User: The target is a GntR family transcriptional regulator from Gallaecimonas: MSQAPSIPLYEQLASELVDAVLDGRLEEGSAIPSVRQLAAQQQINPLTVQRALALLADRGIIERRRGQGSTVAQGARQKLLIEQRQQFLEHDWPRIRAQIKRLGLDLHALSSEANGEVDGNTD
The starting minibinder is: MNKFVEKAIELLRILIERAKDPSIREAARELLEEAYDVLNGSDDEIIRFAYKFHEILDAFKELSEEDRGQYALYESVNEQLNEAFLDFLEE
Where do they meet?

Reply: Mainly the binder's third and fourth helices cover the target's helical residues Val35, Arg36, Pro46, Leu47, Gln50 and Arg51, and its loop residues Asn45, Arg66 and Gly67. Every structure and outcome here is a computed prediction, with no lab measurement behind it.

User: The first round mutates the binder with Met1Pro and Tyr51Phe. Met1 has no steady contact; Tyr51, in helix 3, rests against target Leu47, Gln50 and Arg51. Does this help or harm?

Reply: It helps in the prediction, so this becomes the parent sequence. Phe51 keeps those contacts, Pro1 adds none, and binder Glu55 gains a salt bridge to target Arg51. The hydroxyl seems dispensable, though either mutation could be responsible.

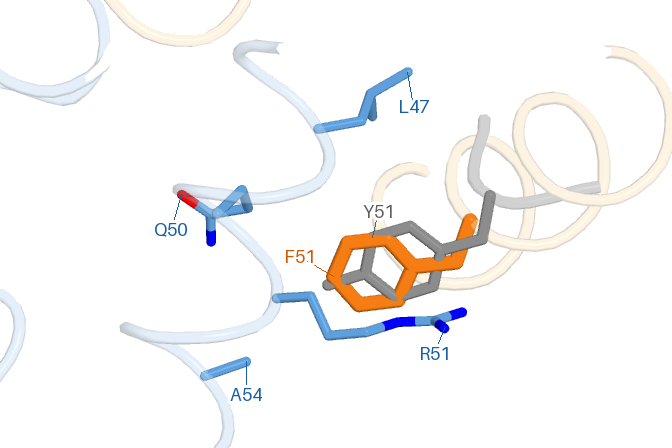
Tyr51Phe beside target Leu47, Gln50, Arg51 and Ala54, with the old side chain gray, the new orange and the target blue. The close-ups each come from a single predicted structure, whose polar contacts are dashed; some don't hold up in repeat predictions, and the text doesn't count them.

User: Next come Glu83Asp and Leu86Tyr in helix 4. Glu83 pairs with target Arg36; Leu86 touches target Val35, Arg36 and Pro46. Which way does binding move?

Reply: Sharply downward, as modelled. Tyr86 keeps its neighbors, but Asp83 and binder Asp87 both lose Arg36. Aspartate may be too short, or tyrosine too bulky.

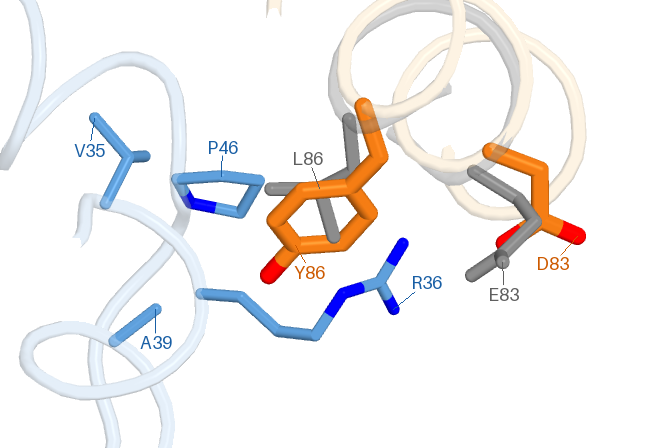
Glu83Asp and Leu86Tyr near target Val35, Arg36 and Pro46.

User: Do Glu83Tyr and Leu89Tyr compromise binding? They replace that same glutamate and a leucine lying against target Val35 and Gln50.

Reply: Yes, severely, in the prediction. No reliable bound arrangement emerges, so lost charge and added bulk are only suspects.

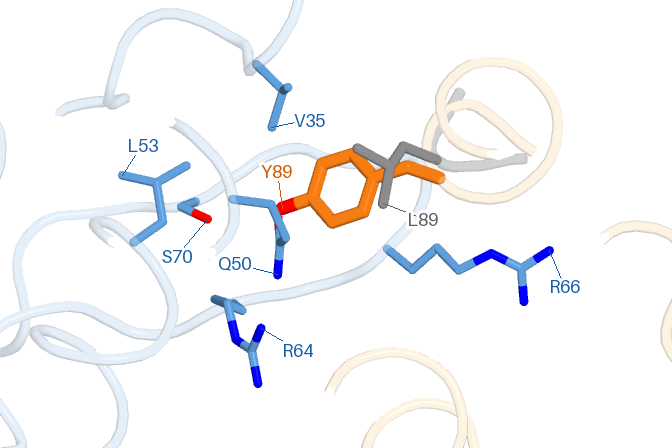
Leu89Tyr near target Val35, Gln50 and Arg66.

User: Do Phe51Leu and Glu83Arg help or harm? They change the ring on target Leu47, Gln50 and Arg51, and the acid on target Arg36.

Reply: They are predicted to harm greatly. Leu51 loses Leu47, and Arg83 finds no steady partner. A smaller side chain probably covers less, while arginine brings like charge near Arg36.

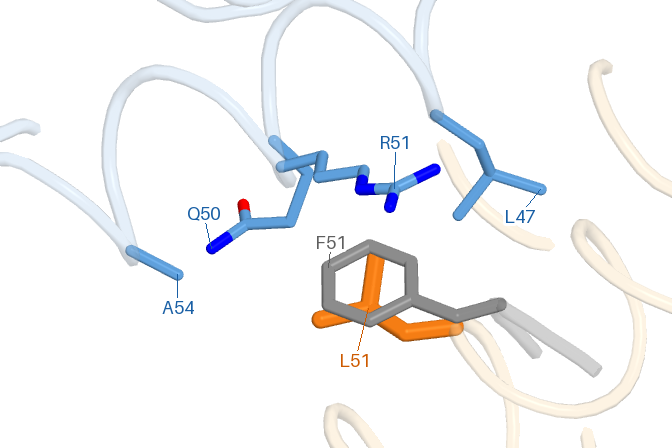
Phe51Leu beside target Leu47, Gln50 and Arg51.

User: Which direction for Ala35Gly and Glu55Asp? Binder Ala35, in helix 2, has no steady contact; Glu55 pairs with target Arg51.

Reply: Upward, as computed, and both join the parent sequence. Gly35 stays off the interface and Asp55 keeps the salt bridge. Binder Phe51 gains a backbone hydrogen bond with target Arg51, while binder His54 reaches target Thr48 and binder Leu81 reaches target Leu47. The shorter acid may draw the surfaces closer.

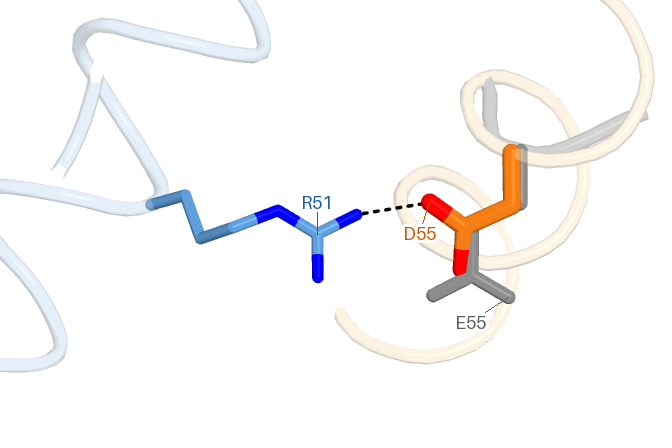
Glu55Asp beside target Arg51.

User: Do Asn2Ser and Phe88Trp compromise binding? Neither old residue has a steady contact in this parent sequence.

Reply: No, they strengthen predicted binding and are carried forward. Ser2 stays away, but Trp88 lies against target Arg66 and forms a backbone hydrogen bond with it. Binder Glu91 also pairs with Arg66, and binder Leu89 bonds backbone to backbone with target Gly67, though binder Asn82 releases target Asn45. The broad ring plausibly steadies this loop.

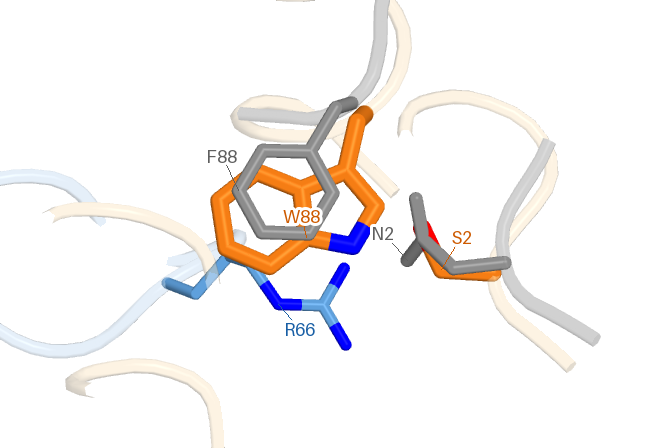
Phe88Trp and Asn2Ser, with target Arg66.

User: Asp55Trp and Asp87Trp replace the acids paired with target Arg51 and Arg36, respectively. Help or harm?

Reply: Substantial harm is predicted. Each tryptophan only grazes its arginine, suggesting that rings cannot stand in for these salt bridges.

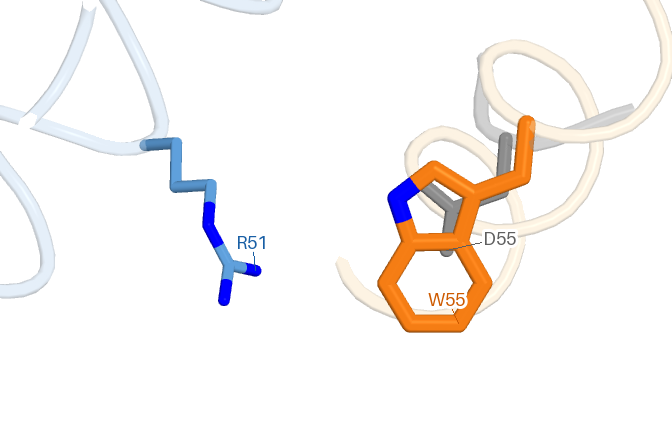
Asp55Trp beside target Arg51.

User: Which direction for Phe51Trp and Leu89Phe? Phe51 now covers target Leu47, Gln50, Arg51 and Ala54; Leu89 touches target Val35, Gln50 and Gly67.

Reply: Downward, in the model. Trp51 hydrogen-bonds to Gln50 but loses Leu47 and the backbone bond. Phe89 additionally reaches target Arg64 and Arg66, while binder Glu91 loses its salt bridge. The extra bulk may disturb the fit.

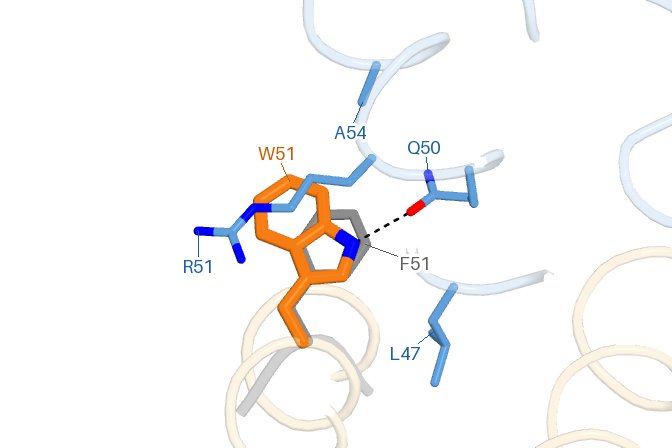
Phe51Trp beside target Leu47, Gln50, Arg51 and Ala54.

User: Do Phe51Tyr and Phe53Ile compromise binding? Phe51 covers that same patch; Phe53 has no steady contact.

Reply: Yes, predicted binding weakens. Tyr51 loses target Ala54 and the backbone bond, and Ile53 stays off the target. This fits the earlier hint favoring phenylalanine, though Ile53 could alter the binder's own packing.

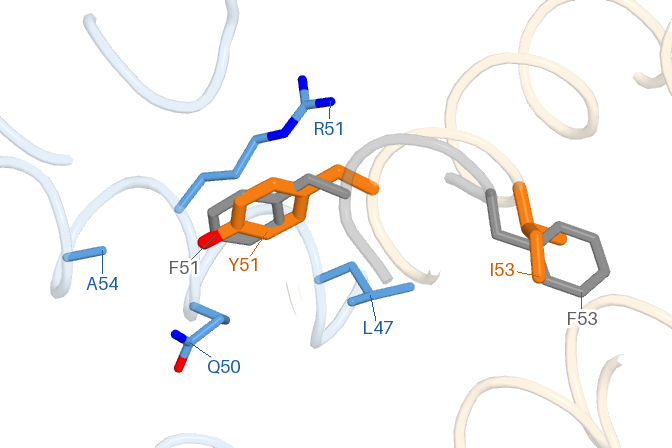
Phe51Tyr and Phe53Ile, with target Leu47, Gln50, Arg51 and Ala54.

User: Trp88Phe and Glu90Asp change the ring on target Arg66 and an acid on target Arg36. Help or harm?

Reply: Harm, by the prediction. Asp90 keeps its salt bridge, but Phe88 loses Arg66 and binder Leu89 lets go of target Gln50 and Gly67. That supports tryptophan as a loop anchor without isolating it.

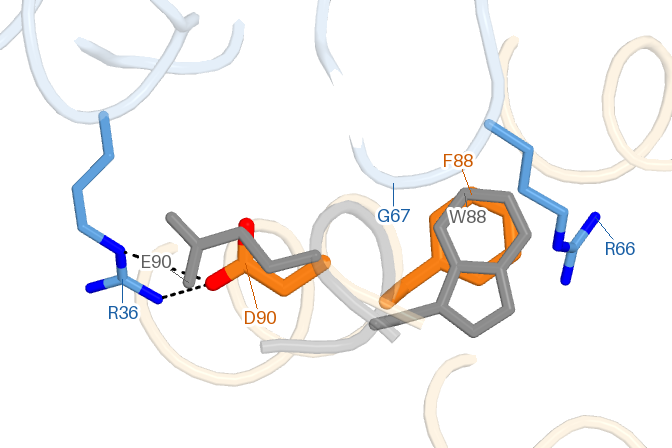
Trp88Phe and Glu90Asp near target Arg36, Arg66 and Gly67.

User: Which direction for Asn78Arg and Glu90Asn? Asn78, in helix 4, hydrogen-bonds to target Asn45; Glu90 pairs with target Arg36.

Reply: Steeply downward, as predicted, with no dependable placement of the binder. Both make it more positive, which probably suits this arginine-rich site poorly.

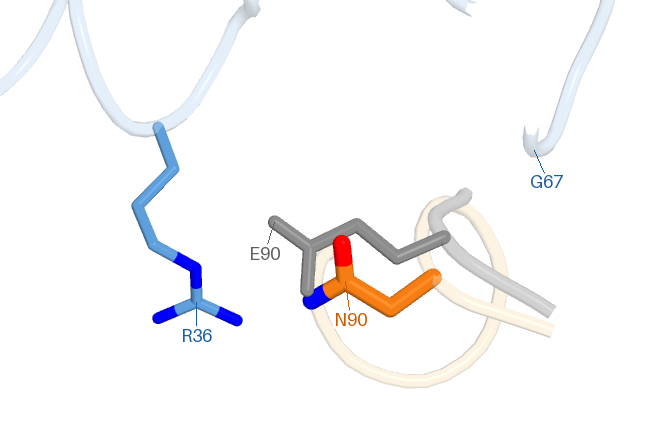
Glu90Asn near target Arg36 and Gly67.

User: Does Leu89Phe with Glu90Asn compromise binding? The old residues hold target Val35, Gln50 and Gly67, and target Arg36, respectively.

Reply: Yes, heavily, in the model, and again no convincing complex forms. Phe89 docked earlier with Glu90 present, so suspicion falls on the missing charge.

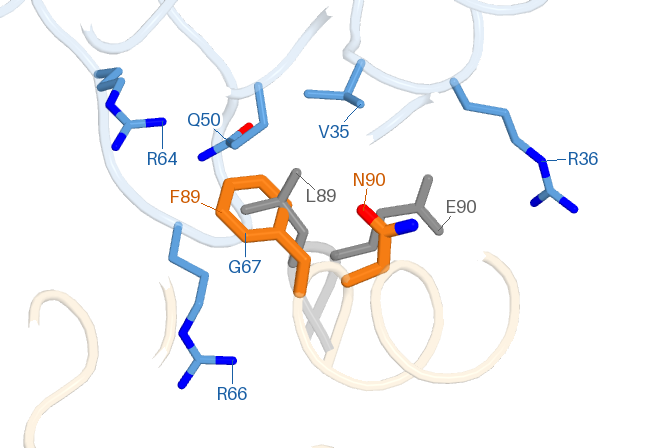
Leu89Phe and Glu90Asn near target Val35, Arg36, Gln50 and Arg66.

User: Do Glu83Arg and Phe85Trp help or harm? Glu83 pairs with target Arg36; Phe85 sits on target Leu47 and Gln50.

Reply: They harm predicted binding considerably. Arg83 again has no steady partner. Trp85 keeps its contacts, but binder Leu86 loses target Val35 and binder Leu89 loses Gln50. Repulsion or crowding could be responsible.

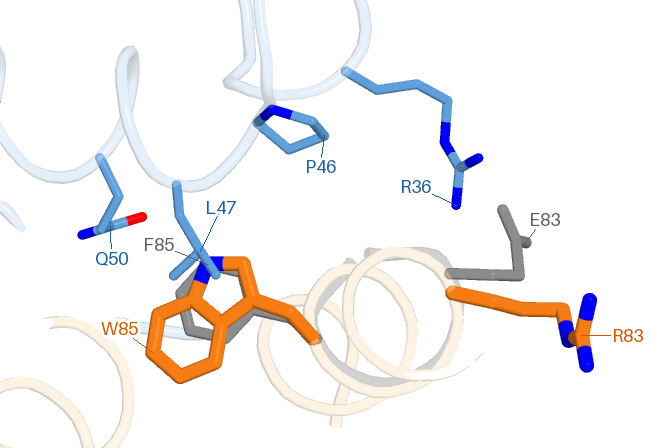
Glu83Arg and Phe85Trp near target Arg36, Leu47 and Gln50.

User: Which direction for Phe85Met and Glu90Asp, replacing that same ring and an acid on target Arg36?

Reply: Far downward, as computed. Met85 keeps target Leu47 but trades Gln50 for Pro46, and Asp90 stays paired. Asp90 accompanied a smaller decline earlier, hinting that losing the ring matters.

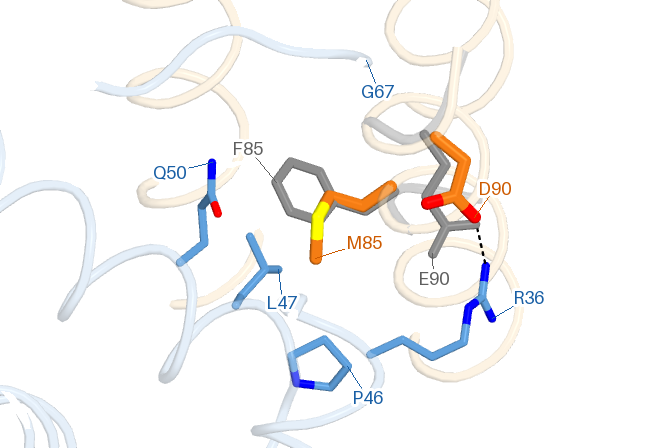
Phe85Met and Glu90Asp near target Arg36, Pro46, Leu47 and Gln50.

User: Does Phe85His with Glu90Asp, changing the same residues, compromise binding?

Reply: Yes, the predicted loss is large. His85 touches target Leu47 and hydrogen-bonds to target Gln50, and Asp90 stays paired, but binder His54 slips off target Asn45 and Thr48. A smaller, polar ring probably covers Leu47 less well.

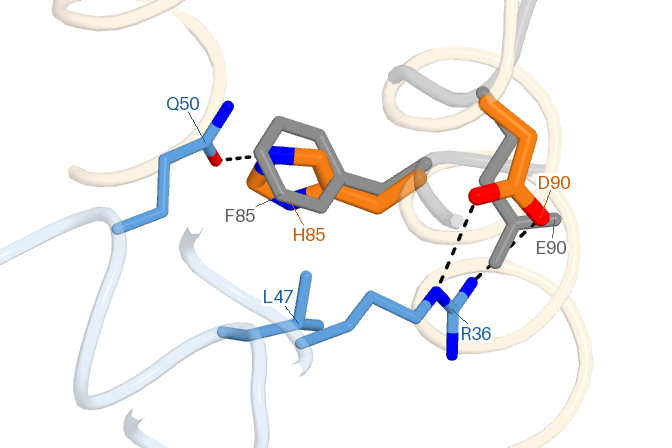
Phe85His and Glu90Asp near target Arg36, Leu47 and Gln50, with the old binder laid onto the new pose.

User: Do Asn78Gln and Asn82Met help or harm? Asn78 bonds to target Asn45; Asn82 touches target Pro46.

Reply: The model indicates serious harm. Met82 adds target Leu47, but Gln78 loses Asn45 and binder His54 loses target Thr48. Longer side chains may fit this spot poorly.

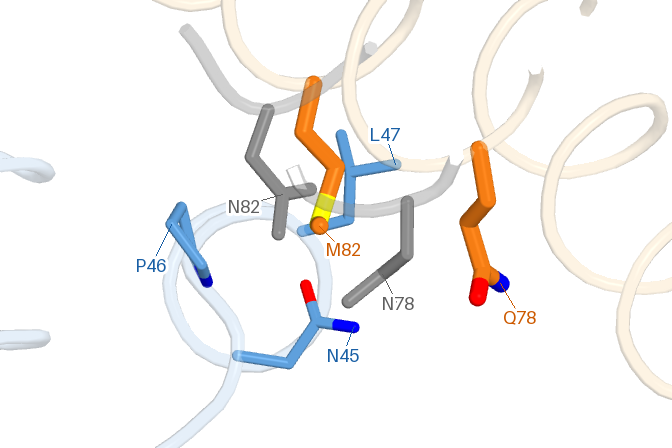
Asn78Gln and Asn82Met near target Asn45, Pro46 and Leu47.

User: Which direction for Asp37Glu and Phe51Arg? Asp37, in helix 2, has no steady contact; Phe51 spans target Leu47, Gln50, Arg51 and Ala54.

Reply: Strongly downward, in the prediction. Glu37 stays off the target. Of that patch, the new arginine touches only target Arg51, which loses its salt bridge to binder Asp55. Lost nonpolar cover and like charges probably both contribute.

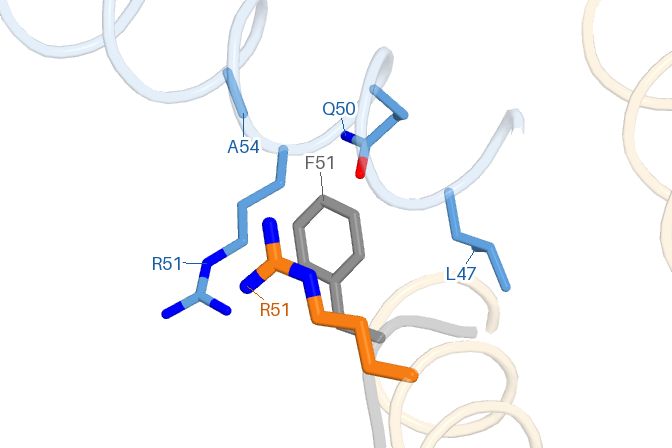
Phe51Arg beside target Leu47, Gln50, Arg51 and Ala54.

User: Which design is best overall?

Reply: The one carrying Met1Pro, Asn2Ser, Ala35Gly, Tyr51Phe, Glu55Asp and Phe88Trp. It has a confident modelled interface and is predicted to bind far better than the start: PSKFVEKAIELLRILIERAKDPSIREAARELLEEGYDVLNGSDDEIIRFAFKFHDILDAFKELSEEDRGQYALYESVNEQLNEAFLDWLEE

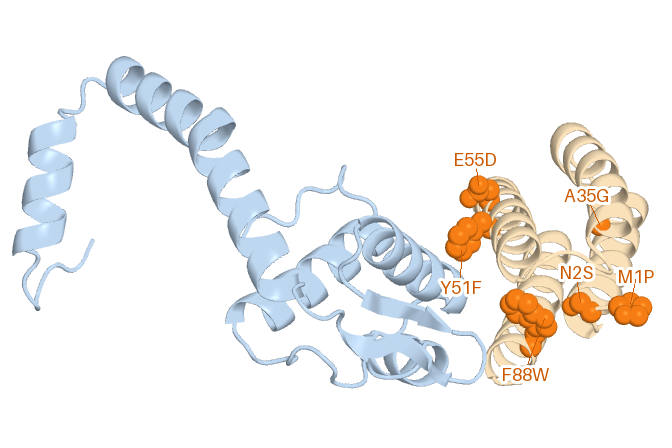
The final complex, with the target pale blue, the binder pale orange and side chains differing from the start as orange spheres.

User: What does this target want from a binder?

Reply: The predictions favor a nonpolar center ringed by acids, though paired mutations leave individual credit uncertain. In the center, binder Phe51 and Phe85 cover target Leu47 and Gln50, with binder Leu86 and Leu89 against target Val35. Short, polar Asn78 and Asn82 on the binder meet target Asn45 and Pro46, and binder Trp88 lies along target Arg66.

Around these, binder Glu83, Asp87 and Glu90 pair with target Arg36, binder Asp55 with target Arg51, and binder Asp43 and Glu91 with target Arg66. The predictions argue against removing or reversing the charges facing Arg36 and Arg51, shortening Glu83 or Glu90, replacing the central phenylalanines, or enlarging the leucines and asparagines, even when that adds contacts.